Interface variants of an antibody Fv modelled against a SufBD protein

The starting design was an antibody Fv that sat against a largely helical patch of a SufBD protein from Eubacteriales, making most of its contacts through VH. All structures and effects on binding described here were computed rather than measured.

Target: MEISSYIACLTGKDAKAACALTEQIAAESRDSGHWAPHLADFAALLQHKNSLVRNRGIYILAANAKWAGQEEFGILMDEFLRHITDEKPITARQCIQALPEIAAAQPGLVPRIRKMLEHADLTGYRDSMRPLLLKDIAAVLEQLP

Starting design: VH: QVQLQESGPGLVKPSETLSLTCTVSGFSLKGRLFHWVRQAPGKGLEWLGVIFSNGEAFYNTPFTSRLTISVDTSKNQFSLKLSSVTAADTAVYYCARTESGAIDHWGQGTLVTVSS VL: EIVLTQSPDFQSVTPKEKVTITCRASQSVGTELHWYQQKPDQSPKLLIKHASQLVSGIPSRFSGSGSGTDFTLTINSLEAEDAATYYCQQDAGAPITFGQGTKLEIK

In silico complex, binder last:
């Protein structure tokens, strides 16, 4: 099956199928680098207008950080780290919560991740979400070496 | 070791501003969440608000018009100002820090009495 | 706002007995529920974090369980020094809230 078919499912209207495929890819990535050649395709999901699609990209990229070459993954992180302050607060939380796994797999990114978290501007979020984002940021910073 | 210590006047007149400082020693404020919590005599714990080292703060709903929490990273301190106080604001005030996703480090607390 | 309701408000207990305190949340908090002990004239002390994780230095007779809306703090074989007020606290939603407290006294 071509990668384009998988991307079509992840961006498609059937949310249950897309969720199941996301979980399958992440589970397979636990023990195999099978998906790592396709990380640029999954990184494109981060620019999608639908936040559920962006969430799927976040999960898949984080699960594959350990299989990626350092230079290649660092390039993908330019877009990934913008989602620390994603316009949708739930997606921002998922991005922040994914960072410890990425930091463990890619230690060279730790200084950059720390800087982005320490300077995150949360003033655009509602009062109900800002303390939750602050909690997540502080928790991740405690886990970083 | 890690210590948080509240300081400020123990007596405040009604309608004036309650002002407290928490001095942190044994670690930097940077990258940490800090809280103010109070407890009226004989009553339970009431969360007032939280601040992150970059100055981002959030306040409990009843206090949004009267409460300001601020941080001074150069002094390793954060502070509370509560305006227009009444006898209902009489309480022990605690500063505290989140560690590992829970509020774990507490100051000793300081009693503030609002009285003429 | 997420309301935490503890039960009982007060309990007089005999040393060596098993004590159970409950905390019910008005909506799901997942596992973001923490337990504190407060002795007279002292600051609160964290016992259990994230529903069931015993904090380093806390005696193993303390345990926590639950997820979602129903949580329990258990003291297996109560000791005299455990006389205190116990609070649950959630930070799954803003604002952070505490339960009303449960006071334990020794018979």
């Amino acid at each position: 099956m071509e990668i384009s078919s998988y991307i079509a499912c992840l961006t498609g209207k059937d949310a249950k199928a897309a969720c199941a495929l996301t979980e399958q890819i992440a589970a397979e990535s636990r023990d195999s680098g099978h998906w790592a050649p396709h990380l640029a395709d999954f990184a494109a999901l981060l620019q999608h207008k639908n936040s559920l699609v962006r969430n799927r990209g976040i999960y898949i990229l984080a699960a594959n950080a350990k299989w990626a070459g350092q230079e290649e993954f660092g390039i993908l992180m330019d877009e990934f780290l913008r989602h620390i302050t994603d316009e949708k607060p739930i997606t921002a939380r998922q991005c922040i919560q994914a960072l410890p796994e990425i930091a463990a797999a890619q230690p060279g990114l730790v200084p950059r991740i720390r800087k982005m978290l320490e300077h995150a501007d949360l003033t655009g979020y509602r009062d109900s979400m800002r303390p939750l984002l602050l909690k997540d940021i502080a928790a991740v910073l405690e886990q970083l070496p | 070791q890690v210590q948080l210590q509240e300081s400020g006047p123990g007596l405040v007149k009604p309608s004036e501003t309650l002002s407290l400082t928490c001095t942190v020693s044994g670690f930097s404020l940077k990258g940490r969440l800090f809280h103010w919590v109070r407890q009226a005599p004989g009553k339970g714990l009431e969360w007032l608000g939280v601040i992150f080292s970059n100055g981002e703060a959030f306040y409990n709903t009843p206090f949004t018009s009267r409460l300001t929490i601020s941080v001074d990273t150069s002094k390793n301190q954060f502070s509370l100002k509560l305006s227009s106080v009444t006898a209902a604001d009489t309480a022990v005030y605690y500063c505290a820090r989140t560690e590992s996703g829970a509020i774990d480090h507490w100051g000793q607390g300081t009693l503030v009495t609002v009285s003429s | 706002e997420i309301v935490l309701t503890q039960s009982p408000d007060f309990q007089s207990v005999t040393p060596k007995e098993k004590v159970t305190i409950t905390c019910r949340a008005s909506q799901s908090v997942g596992t973001e529920l923490h337990w504190y002990q407060q002795k007279p004239d002292q600051s609160p002390k964290l016992l259990i974090k994230h529903a069931s994780q015993l904090v380093s230095g806390i005696p193993s007779r303390f345990s926590g369980s639950g997820s979602g809306t129903d949580f329990t703090l258990t003291i297996n074989s109560l000791e005299a020094e455990d006389a205190a007020t116990y609070y649950c606290q959630q930070d799954a939603g803003a604002p952070i809230t505490f339960g009303q407290g449960t006071k334990l006294e020794i018979k």

Numbering is sequential along each chain, and residues without a VH or VL label belong to the target. VH L33 lay against L134, K135 and A138, VH F52 against L134, I137 and L141, and VH F58 against D127 and P131. VH R32 and the backbone of VH S100 met E142, while VL E32 and VL D91 formed salt bridges with K135. Each variant was built on, and compared with, the best design so far, termed the incumbent.

The first variant, VH F58→W with VH T98→Y, greatly reduced predicted binding. The phenylalanine had rested on D127 and P131, and the threonine had just reached E142. Both replacements were bulkier and may have crowded the interface, but the variant could not be placed reliably on the target.

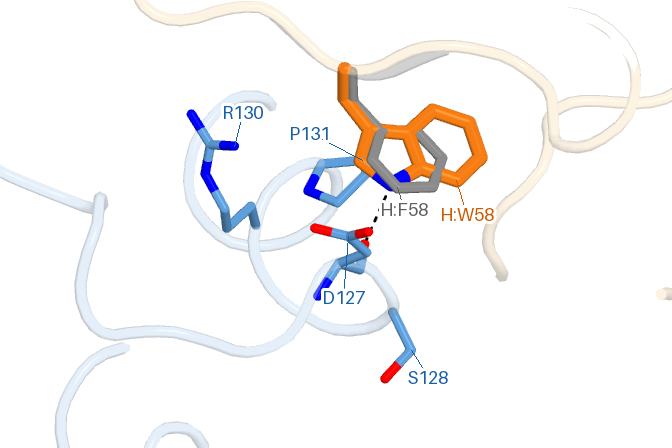
VH F58→W near D127, S128, R130 and P131, with the old side chain gray, the new one orange and target residues blue. In every panel, a dashed line is a polar contact in that particular model; only those that persist from model to model count as bonds in the text.

Combining VH S100→K with VL G93→S was predicted to destabilize the complex. VH S100 had hydrogen-bonded to E142 through its backbone, which lysine could in principle also do, and VL G93 had grazed L132. No dependable pose emerged to explain the loss.

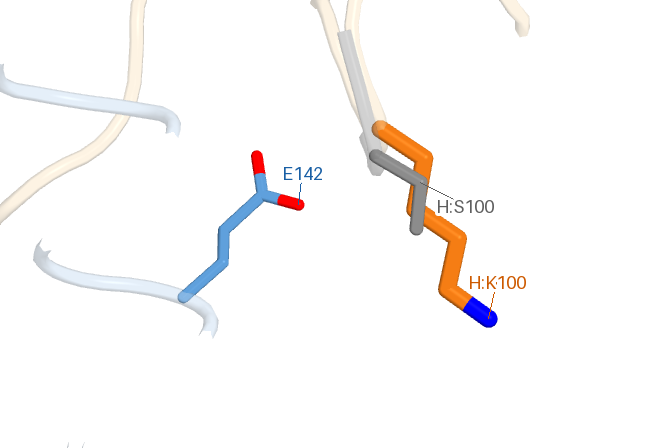
VH S100→K beside target E142.

The variant carrying VH G31→D and VH E99→R underperformed badly in silico. The glycine had lightly touched A138 and L141, and the glutamate E142. The new contacts were uncertain, although a carboxylate would plausibly be unwelcome beside the nonpolar A138 and L141.

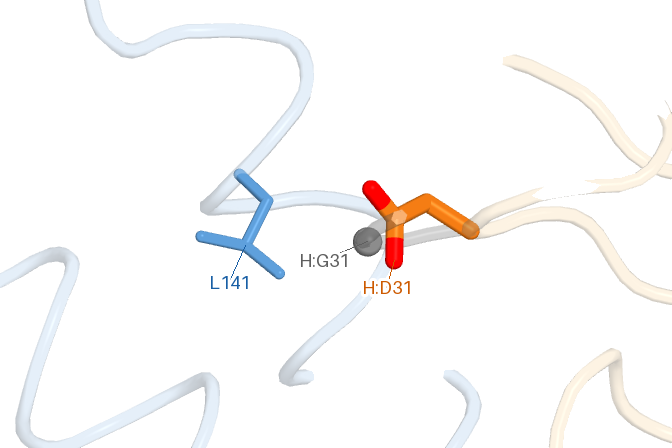
VH G31→D beside target L141.

With VH L33→I and VH E99→L, predicted binding again fell sharply. VH L33 had fitted against L134, K135 and A138, a fit that isoleucine, branching nearer the backbone, might disturb. The pose was unresolved, however, and neither edit could be singled out.

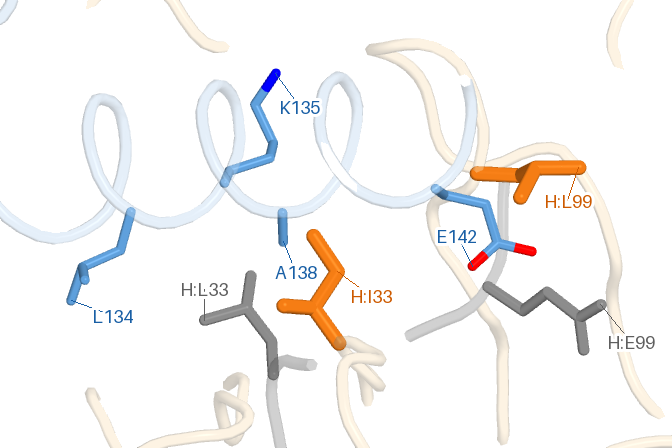
VH L33→I and VH E99→L with target L134, K135, A138 and E142.

The pairing of VH G31→P and VL G93→D was predicted to bind far more weakly, and gave no trustworthy pose. Both glycines had bordered nonpolar target residues. Proline may have constrained its loop, or aspartate may have brought charge too near L132.

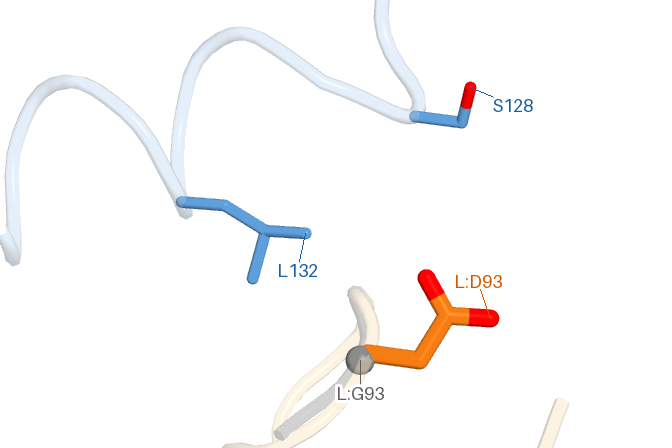
VL G93→D near target S128 and L132, with the variant laid onto the earlier design's pose.

Introducing VH E99→S with VH S100→K improved predicted binding, and this variant became the incumbent. The new serine hydrogen-bonded to E142, which the glutamate had only brushed, and the lysine preserved the backbone bond. VH R32 also gained a salt bridge to E142. Removing a negative charge beside that carboxylate probably helped, although the two edits were not separated.

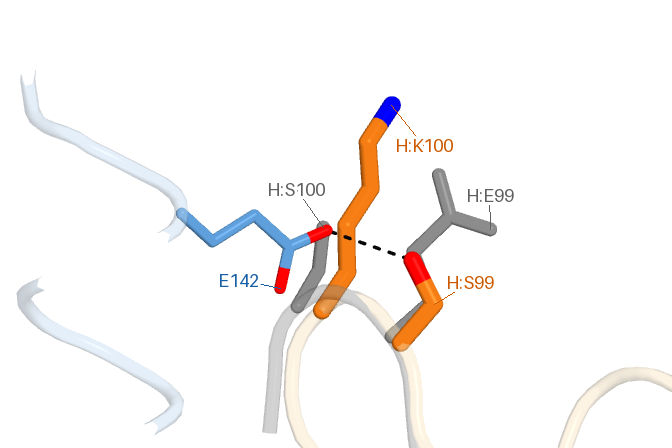
VH E99→S and VH S100→K around target E142.

Next, VH G31→H with the reversion VH K100→S underperformed the new incumbent in silico. Histidine leaned on L141, and the backbone bond to E142 survived. The Fv shifted, gaining contacts that included a salt bridge from VH E56 to R130, but VH L33 lost L134 and A138, and VH F52 lost E118. The lost packing may have outweighed the gains.

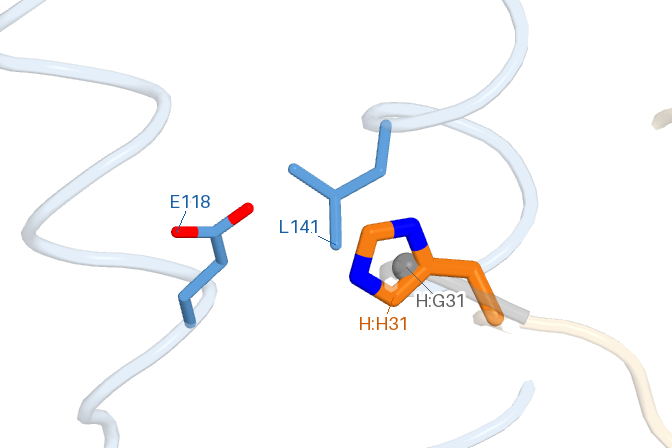
VH G31→H with target E118 and L141.

The edits VL V55→L and VL G93→S were predicted to destabilize the complex severely. VL position 55 made no lasting target contact with either side chain, and serine gave up the glycine's faint touch on L132. Elsewhere VH F52 gained A138 and VH R32 stopped packing against E142. These small changes did not readily account for so large an effect.

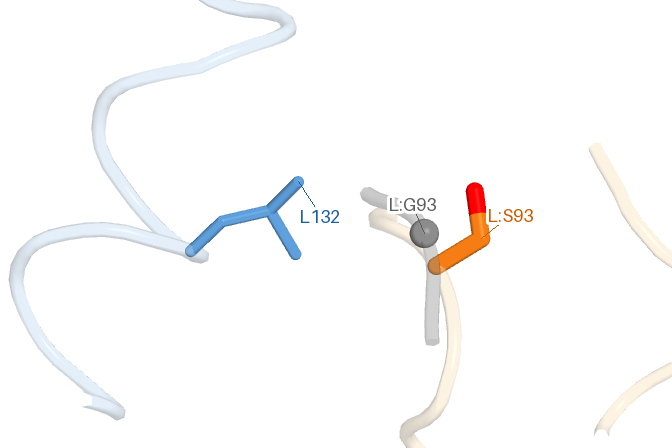
VL G93→S beside target L132.

A variant combining VH G31→T, VH R32→H and VH F58→W showed greatly reduced predicted binding. Its placement was uncertain, but a shorter, mostly neutral histidine would be unlikely to maintain the arginine's salt bridge to E142. Tryptophan, replacing the phenylalanine on P131, had now featured in two heavy losses, though never alone.

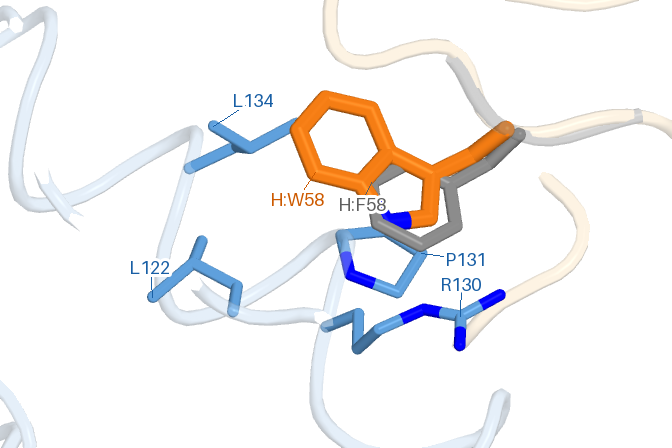
VH F58→W near target L122, R130, P131 and L134, with the variant laid onto the earlier design's pose.

With VH G31→H, VH R32→K and VH K100→S, the Fv was predicted to bind more tightly, and all three edits were carried forward. Histidine packed against A138, L141 and E142, where glycine had offered little, while lysine kept the salt bridge and serine the backbone bond to E142. The Fv shifted with the same outlying gains and losses as in the seventh variant, which differed only in retaining VH R32. Lysine therefore made the difference in this background, perhaps because its smaller charged group left the histidine room to settle.

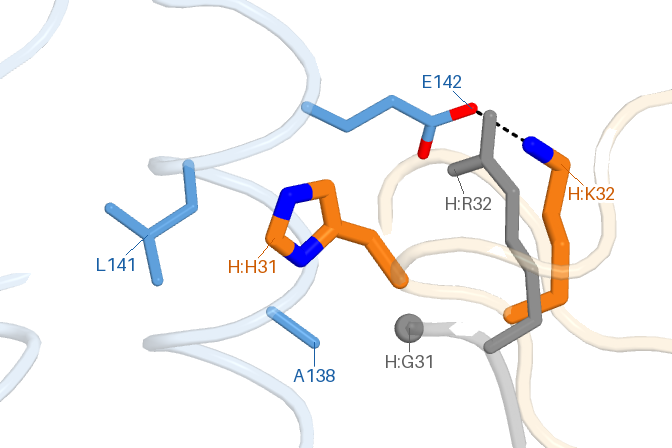
VH G31→H and VH R32→K with target A138, L141 and E142, the old binder laid onto the new pose.

Adding VH L33→I, VH S99→T and VL A92→V reduced predicted binding steeply. The leucine had contacted K135, the serine had bonded to E142, and the alanine had skimmed R93, M129 and L132. Each replacement was β-branched and may have fitted poorly, but there was no reliable pose to confirm this.

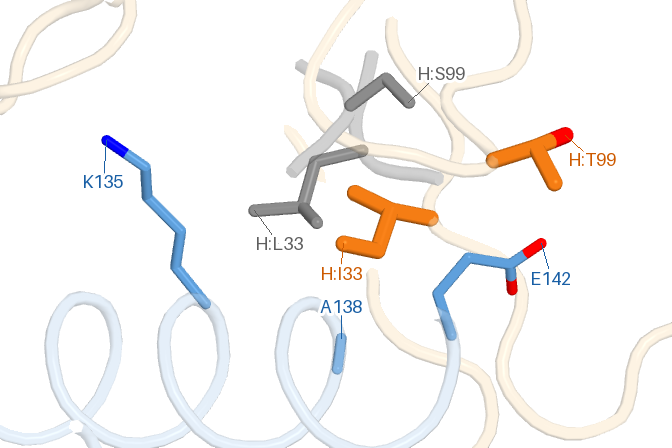
VH L33→I and VH S99→T with target K135, A138 and E142.

The variant bearing VL G93→S and VL P95→I outperformed the incumbent in silico and replaced it. Glycine had grazed S128 and L132, serine grazed only L132, and VL position 95 had no persistent target contact before or after. Nearby, VL D91 gained a backbone hydrogen bond to K135 and VL A94 gained packing on P131, while VH T98 and VH G101 lost contacts with K135 and VL E32 lost a salt bridge to R93. Because VL G93→S had also appeared in two losing variants, loop relaxation on removing the proline is a plausible but untested explanation.

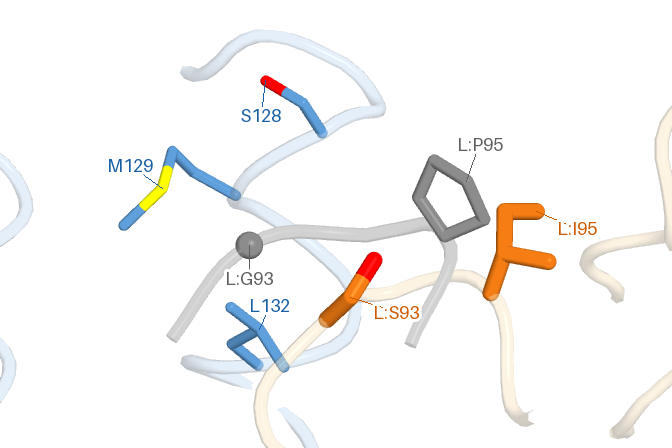
VL G93→S and VL P95→I near target S128, M129 and L132.

Together, VH E56→P and VL D91→Y were predicted to destabilize the complex strongly. Proline traded the salt bridge to R130 for contact with L134. Tyrosine kept the backbone bond to K135 and lay against it, but could not pair with its charge. The bond from VH S100 to E142 was among further losses. Packing apparently substituted poorly for the two salt bridges.

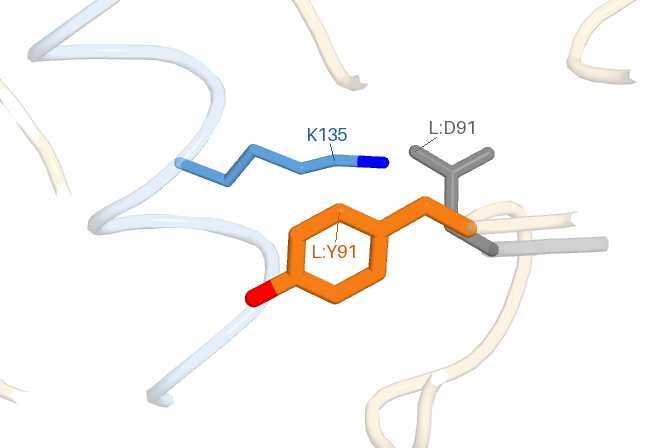
VL D91→Y beside target K135.

The combination of VH H31→N, VH S99→E and VH S100→K reduced predicted binding. Asparagine held L141 but not A138, and glutamate replaced the hydrogen bond to E142 with a like charge. Lysine retained the backbone bond, while VH F52 lost K135. Repulsion and thinner packing probably both contributed.

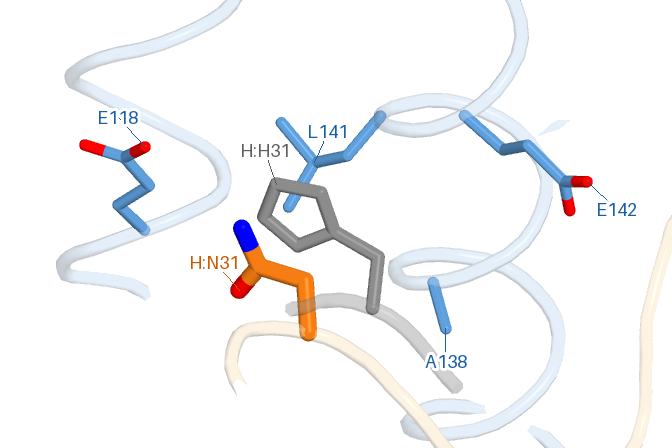
VH H31→N with target E118, A138, L141 and E142.

The best design overall was thus the twelfth variant, which had a confidently modelled interface and was predicted to bind far more tightly than the start. It carried VH G31→H, VH R32→K, VH E99→S, VL G93→S and VL P95→I.

Final design: VH: QVQLQESGPGLVKPSETLSLTCTVSGFSLKHKLFHWVRQAPGKGLEWLGVIFSNGEAFYNTPFTSRLTISVDTSKNQFSLKLSSVTAADTAVYYCARTSSGAIDHWGQGTLVTVSS VL: EIVLTQSPDFQSVTPKEKVTITCRASQSVGTELHWYQQKPDQSPKLLIKHASQLVSGIPSRFSGSGSGTDFTLTINSLEAEDAATYYCQQDASAIITFGQGTKLEIK

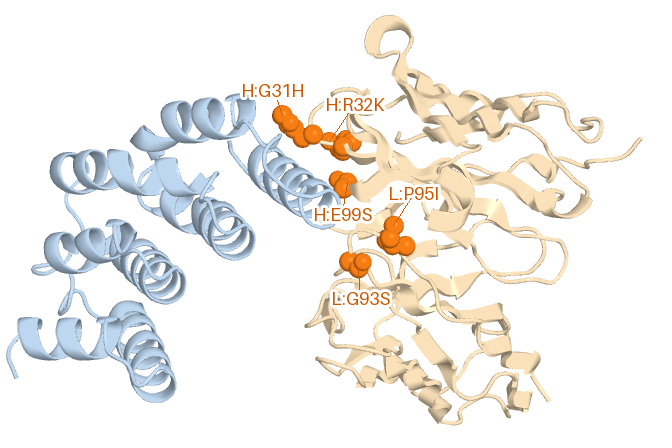
The whole final complex, with the target pale blue, the binder pale orange and side chains that differ from the start as orange spheres.

Against this target, the predictions favored a nonpolar core flanked by complementary charges. VH L33, VH F52 and VH F58 together covered R130, P131, L134 and K135, with the ring of VH H31 on A138 and L141 and the small VL A94 on S128 and P131. E142 was best met by lysine at VH 32, a small hydrogen-bond donor at VH 99 and the backbone of VH 100. R130 and K135 were matched by acidic side chains at VH 56 and VL 91, respectively, and serine at VL 93 was favored when paired with isoleucine at VL 95. On the evidence of combined edits only, the predictions argued against removing those acids, placing negative charge beside E142, enlarging VH F58 to tryptophan or exchanging VH L33 for isoleucine.